The site on poxvirus profilin poses a mixed chemical problem. Hydrophobic and aromatic side chains lie exposed on its strands, while the neighboring loops and a helix present lysines, arginines and backbone groups that need water or a polar partner. A binder has to cover the first kind of surface while accommodating the second.

Target sequence: MAAEWHKIIEDVSKNNKFEDAAIVDYKTKKNVLAAIPNRTFAKIIPGEVIALITNRNILKPRIGQKFFIVYTNSLMDENTYTMELLTGYAPVSPIVIARTHTALIFLMGKPTTSRREVYRTCRDYATNVRATGN

Starting nanobody (VHH) sequence: QVQLQESGGGLVQAGGSLRLSCAASGFTVSDYDNGWYRQAPGKEREFVAWISVGGRIIYADSVKGRFTISRDNAKNTVYLQMNSLKPEDTAVYYCARIRITRDNVDTYWGQGTQVTVSS

Co-folded model of the target and the binder:
């Protein structure tokens, strides 16, 4: 499983449309499993993960010591399993968090990256991981 | 022609108040998400306050309880009431129109207005 997480991060890091990505456990240790190094999502801590999965009304989460604005929250919905956010700082960039059975996949686009592309890429990774039982 | 024009900035002593206005033309403010951001010298432009189309309001923690965003649809204007001002609030304040569509996030910025809070 660890090699599969690193492959996802490697694939997104090679794509010039994305600025940041991480995969974070939410079931046990709530630690970063894989991330683009030296970026915001690599700094995610367990308390931030707990807030995301337990507060159904969260609007301005802290993620990697920076604040974000939640626009759409279906993270804990089993049919959708996504949250859409914007950076709480300039430049305003789109973020999607997608939930698998065991992990959260965080994906940030560049400011010019289509919101739809960030959503579909992040959700498709989560859907594929879910198909393996994870 | 879309325009955002901020006004109401200036010099104020710590503990004082200012009201910023963002007059819009070329669009109706209530059809969009609207926000206030600020940028101090040498820092990133950061979020201050946001009001959605549906009227949901979000504040940065640093201003919550002191600042109030509001919208006057008759005047097509967005406001930021700033109370209990601190030197740390010194920045250029920008209003923004934000549109989230299926495909894109579009942000239109005003020109900015300087707020200076003296100790």
């Amino acid at each position: 499983m660890a090699a599969e997480w690193h492959k996802i991060i490697e694939d997104v890091s090679k794509n010039n449309k994305f600025e940041d990505a991480a995969i974070v456990d939410y079931k046990t240790k709530k630690n970063v499993l894989a991330a683009i190094p030296n970026r915001t999502f690599a700094k995610i801590i367990p308390g931030e993960v707990i807030a995301l999965i337990t507060n159904r009304n969260i609007l301005k989460p802290r993620i990697g010591q920076k604040f974000f604005i939640v626009y759409t929250n279906s993270l804990m919905d089993e049919n959708t399993y996504t949250m859409e956010l914007l950076t709480g700082y300039a430049p305003v960039s789109p973020i999607v968090i997608a939930r698998t059975h065991t992990a959260l996949i965080f994906l940030m686009g560049k400011p010019t990256t289509s919101r739809r592309e960030v959503y579909r890429t992040c959700r498709d990774y989560a859907t594929n991981v879910r198909a393996t039982g994870n | 022609q879309v325009q955002l024009q901020e006004s109401g900035g200036g010099l104020v002593q710590a503990g004082g108040s200012l009201r910023l206005s963002c007059a819009a033309s070329g669009f109706t403010v209530s059809d969009y998400d609207n926000g206030w951001y600020r940028q101090a010298p040498g820092k990133e432009r950061e979020f201050v306050a946001w009001i959605s189309v549906g009227g949901r309001i979000i504040y940065a923690d640093s201003v919550k309880g002191r600042f109030t965003i509001s919208r006057d649809n008759a005047k097509n204007t967005v406001y930021l009431q700033m109370n209990s001002l601190k030197p740390e609030d010194t920045a250029v304040y920008y209003c923004a129109r934000i549109r989230i569509t299926r495909d894109n996030v579009d942000t239109y910025w005003g020109q900015g207005t300087q707020v200076t809070v003296s100790s």

All structures here are modeled, and every statement about binding is a prediction from those models, not a measurement. Numbering runs sequentially along each chain, with no antibody scheme. Each variant is made from the current lead, initially the starting design.

## Variant 1: D103G

D103G, in CDR3, is expected to reduce affinity. The binder's D103 shares a backbone-to-backbone hydrogen bond with target R115, and with glycine the complex cannot be modeled with confidence. Glycine could make the same bond in principle, so the cost may come from a more flexible loop. The starting design remains the lead.

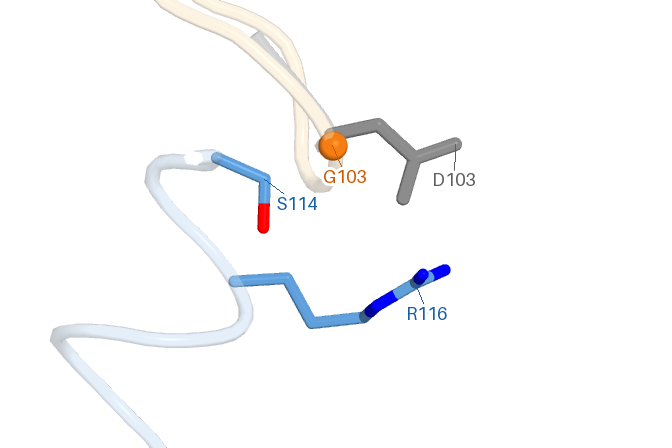
D103G near target S114 and R116, with the old side chain in gray, the new one in orange and the target's residues in blue. The close-ups each come from a single predicted structure, whose polar contacts are dashed; the description keeps to bonds found in a majority of the models.

## Variant 2: R56Y/Y59F

The CDR2 pair R56Y/Y59F is predicted to reduce affinity. In the lead, binder R56 rests against target L59, and binder Y59 only grazes target K60. The mutations remove a charge and a hydroxyl, respectively, but the variant has no reliable placement on the target and neither can be blamed alone. Both are dropped.

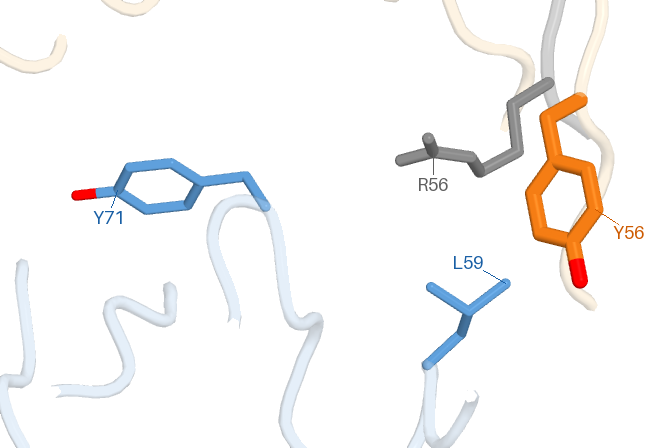
R56Y, shown with target L59 and Y71.

## Variant 3: T101S

With T101S in CDR3, the prediction is enhanced affinity. Threonine and serine both make a backbone hydrogen bond to target R115, so the contacts do not explain the gain. Removing threonine's branching methyl may let the loop settle more easily. T101S is carried forward in the current lead.

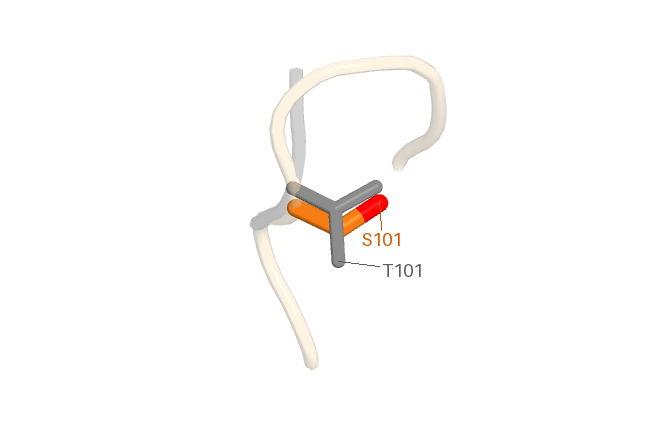
T101S, with no target residue close enough to be drawn.

## Variant 4: D33N

D33N, in CDR1, is expected to enhance affinity greatly. Neither aspartate nor asparagine keeps a persistent contact with the target, so the cause is not visible at the interface. Replacing a carboxylate with a neutral amide of similar size could lower a desolvation cost or help organize the binder's loops. The current lead becomes D33N/T101S.

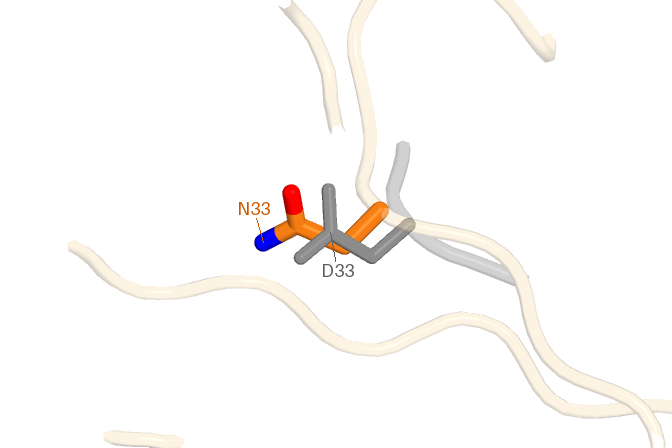
D33N, with no target residue within drawing range.

## Variant 5: R102D

The CDR3 charge reversal R102D reduces predicted affinity. Binder R102 makes a backbone hydrogen bond to target R115 and lies against target R116, despite their like charges. Aspartate keeps the hydrogen bond but loses the packing and gains no salt bridge. The long side chain's contact seems to be worth more than the repulsion costs, and R102 stays.

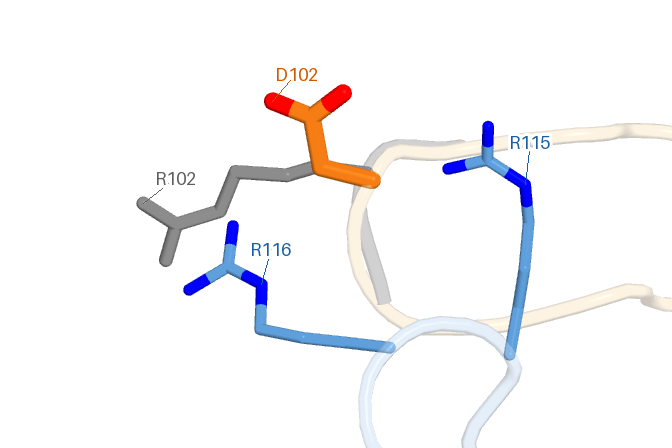
R102D beside target R115 and R116.

## Variant 6: I58V/V105F

A large reduction in affinity is expected from I58V/V105F. In CDR2, I58 sits against target L59 and K60, whereas the shorter valine merely brushes target I69. In CDR3, V105 contacts target L86 and R115; phenylalanine keeps L86 and reaches target V92, S93 and P94, but leaves R115.

The effects spread. Binder Y37 gains contact with target Y89 and V92, while target R115 loses its packing with binder I100 and its backbone hydrogen bonds from binder S101 and R102. The added hydrophobic contact apparently cannot repay these losses, although the two mutations' shares are not separable. Neither is kept.

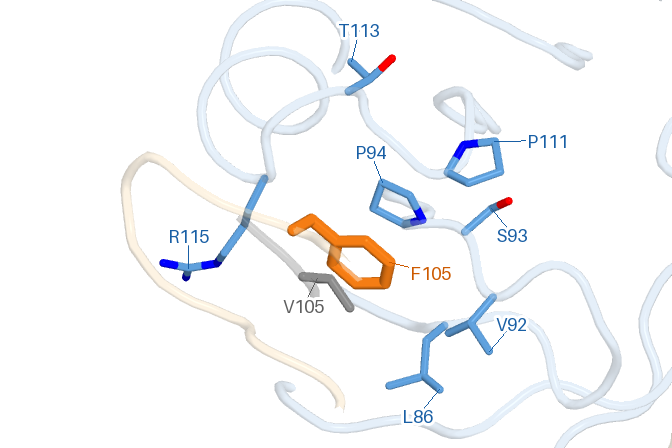
V105F among target L86, V92, S93, P94 and R115.

## Variant 7: I58V/I100F

I58V/I100F is predicted to reduce affinity sharply. The lead uses I58 to cover target L59 and K60, and I100 in CDR3 to cover target Y71, L86 and R115. No trustworthy bound arrangement emerges for the variant. Shrinking one side chain and enlarging the other could spoil both fits, but their separate effects are unknown. The lead is unchanged.

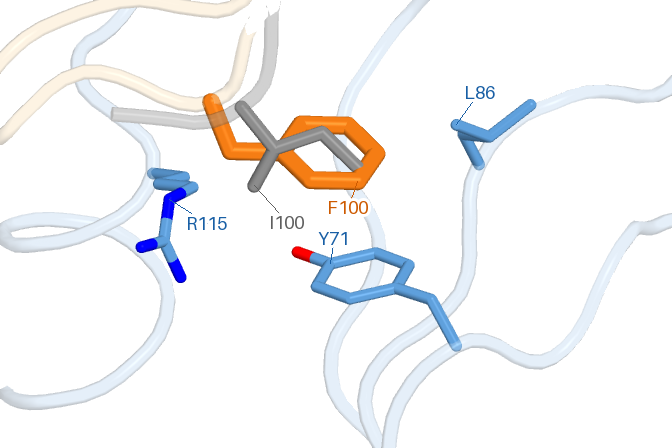
I100F with target Y71, L86 and R115.

## Variant 8: I58D

On its own, I58D is expected to cause a large reduction in affinity. Isoleucine offers a nonpolar surface to target L59 and K60, and the aspartate variant cannot be placed confidently. Although a nearby lysine might seem to invite an acid, a short, charged side chain is probably a poor substitute for hydrocarbon beside the leucine. I58 is retained.

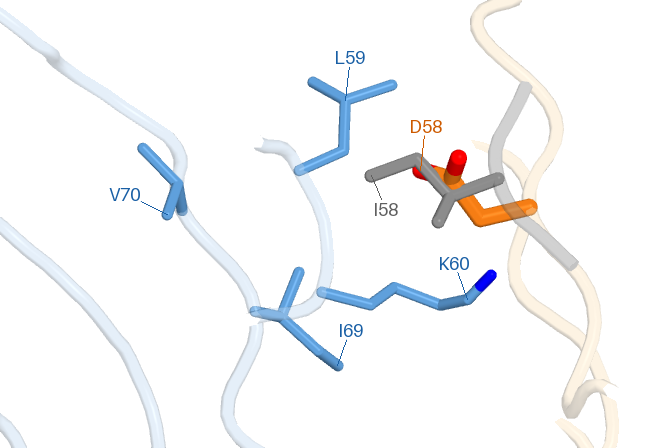
I58D near target L59, K60, I69 and V70.

## Variant 9: I100F/S101G

Changing adjacent CDR3 residues with I100F/S101G strongly reduces expected affinity. In the lead, I100 fits against target Y71, L86 and R115, and S101 makes its backbone hydrogen bond to that same arginine. The variant's model is too uncertain to assign contacts. The ring may crowd the patch, the glycine may loosen the loop, or both, and the pair is set aside.

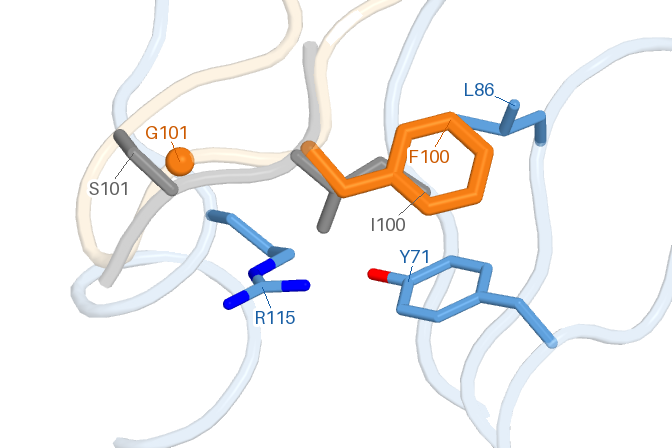
I100F/S101G, shown with target Y71, L86 and R115.

## Variant 10: V105I

V105I is expected to leave affinity about the same. At this CDR3 position, isoleucine preserves valine's contacts with target L86 and R115 and adds target Y71 and P94. There appears to be room for another carbon, but touching more residues brings no clear predicted benefit. The current lead keeps V105.

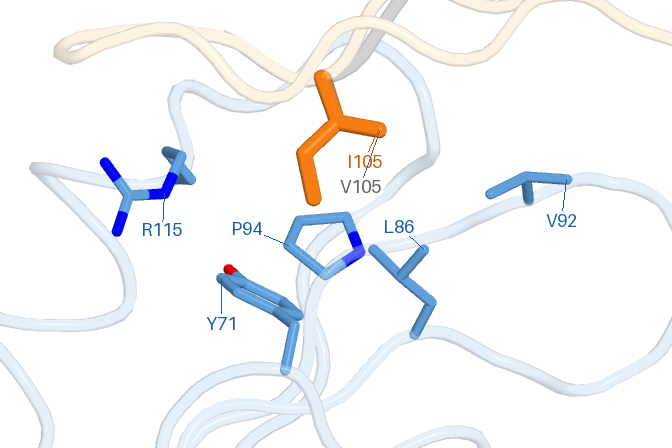
V105I among target Y71, L86, V92, P94 and R115.

## Variant 11: I58P

For I58P, the prediction is greatly reduced affinity. Proline still meets target L59 but gives up isoleucine's contact with target K60. It also restricts the backbone and removes an amide hydrogen, which may distort this part of CDR2. Together with I58D, this suggests that the position needs isoleucine's shape as well as its nonpolar character. The mutation is not kept.

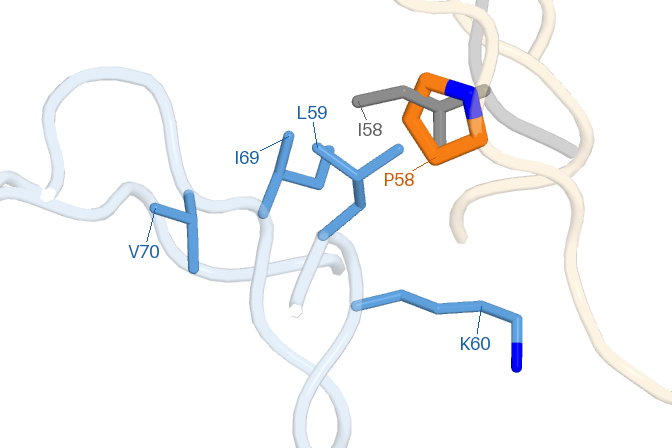
I58P alongside target L59, K60, I69 and V70.

## Variant 12: D103Q

Predicted affinity is essentially unchanged by D103Q. In the current lead, D103 has a backbone hydrogen bond to target S114, a backbone-to-backbone bond with target R115 and a salt bridge with target R116. Glutamine loses the S114 bond and the salt bridge, but pairs its backbone with those of both arginines and leans on R116.

Charge therefore seems dispensable here. Set beside D103G, the result suggests that a residue able to steady the backbone pairing matters more. D103 remains in the lead.

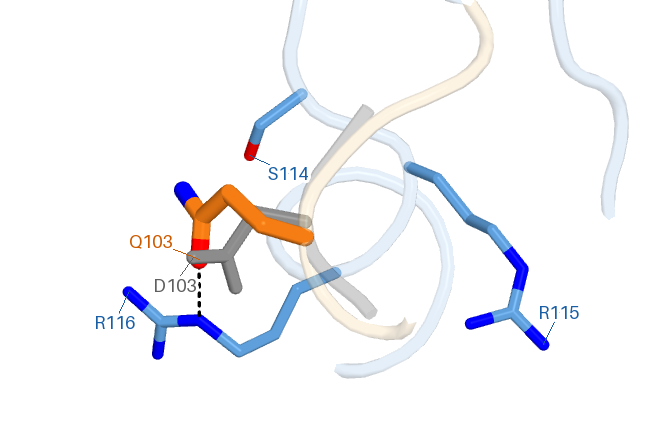
D103Q with target S114, R115 and R116.

## Variant 13: I100M

I100M is expected to reduce affinity substantially. Methionine retains isoleucine's contacts with target Y71 and L86 but not with target R115. Binder R102 also loses its backbone hydrogen bond to R115 and its like-charge proximity to target R116, while binder R56 comes away from target L59. A flexible, unbranched chain may fail to brace CDR3 as isoleucine does, with consequences as far away as CDR2. I100 stays.

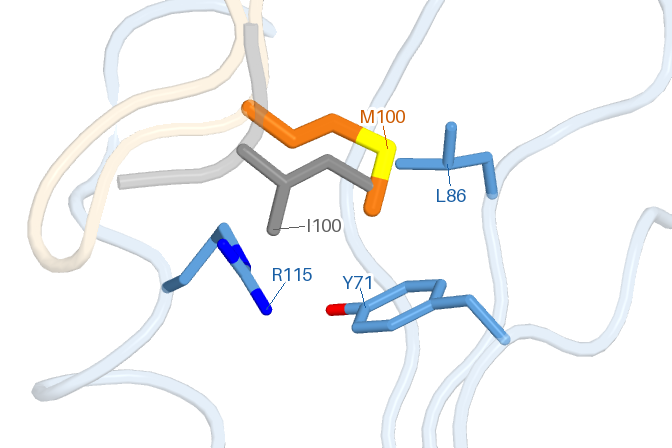
I100M near target Y71, L86 and R115.

## Variant 14: Y59N/I98V

Together, Y59N/I98V are expected to enhance affinity. In CDR2, Y59 had only a glancing contact with target K60, whereas N59 makes a backbone hydrogen bond to it. In CDR3, residue 98 just skims target L86 as either isoleucine or valine. The new bond is a plausible contributor, but neither mutation is tested alone. Both join the current lead.

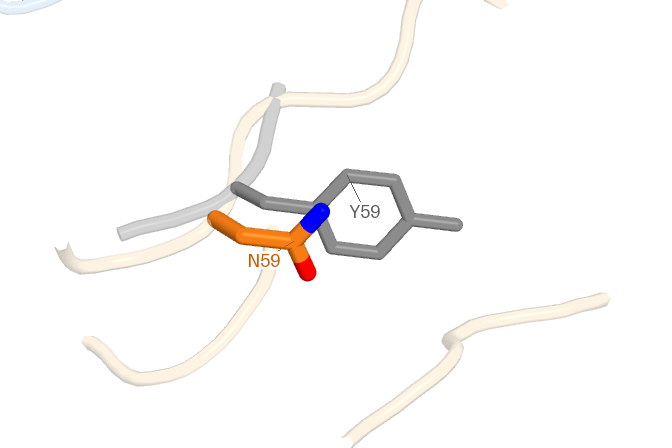
Y59N, with no target residue near enough to appear.

## Variant 15: S101Q

S101Q brings a large predicted reduction in affinity. The backbone hydrogen bond to target R115 persists, so the contacts leave the loss unexplained. Serine is favored over both threonine and glutamine, which suggests that this CDR3 position suits a small side chain for reasons of loop geometry. S101 is kept.

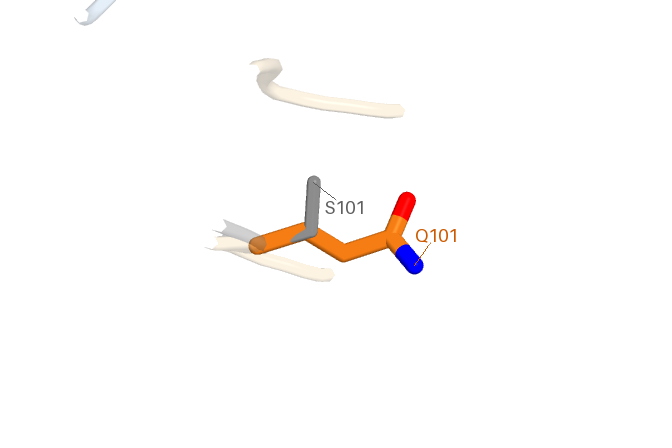
S101Q, with no target residue close enough to be shown.

## The final design

The best design overall carries D33N/Y59N/I98V/T101S. It is expected to have much higher affinity than the start, and its interface is modeled with confidence.

Final sequence: QVQLQESGGGLVQAGGSLRLSCAASGFTVSDYNNGWYRQAPGKEREFVAWISVGGRIINADSVKGRFTISRDNAKNTVYLQMNSLKPEDTAVYYCARVRISRDNVDTYWGQGTQVTVSS

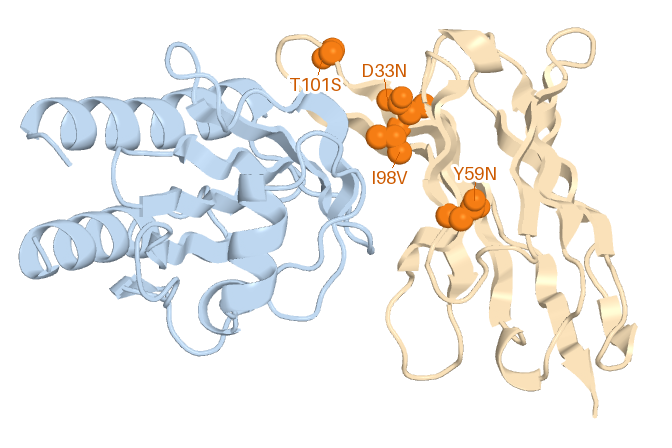
The whole final complex, with the target in pale blue, the binder in pale orange and the side chains that differ from the start as orange spheres.

## What this target wants

The predictions favor branched aliphatic side chains on two patches. Binder I58 covers target L59 and K60, while binder I100 and V105 together cover target Y71, L86 and R115. Isoleucine is the best residue tried at both 58 and 100, and position 105 accepts valine or isoleucine.

They also favor backbone hydrogen bonds from binder residues 101 to 103 to target R115, with 103 reaching target R116 too. This stretch does best with a small serine at 101, arginine rather than aspartate at 102, and aspartate or glutamine at 103. Elsewhere in the binder, neutral asparagine is strongly preferred to aspartate at 33, and N59 with V98 is favored as a pair.

The framework supplies further modeled contacts that these variants do not test. Binder R45 and F47 pair their backbones with target A90 and G88, and binder E44 and D61 form salt bridges with target K66 and K60, respectively. Binder W109 covers target A90 and V92, while W50 in CDR2 lies on target I69 and L86.

The predictions argue against aspartate or proline at binder position 58, methionine at 100, glutamine at 101 and glycine at 103. R56Y, Y59F, I58V, I100F, S101G and V105F are also suspect, though each appears only in combination. Above all, the models favor preserving the fit around target R115 over adding hydrophobic bulk or placing an acid beside a positive charge.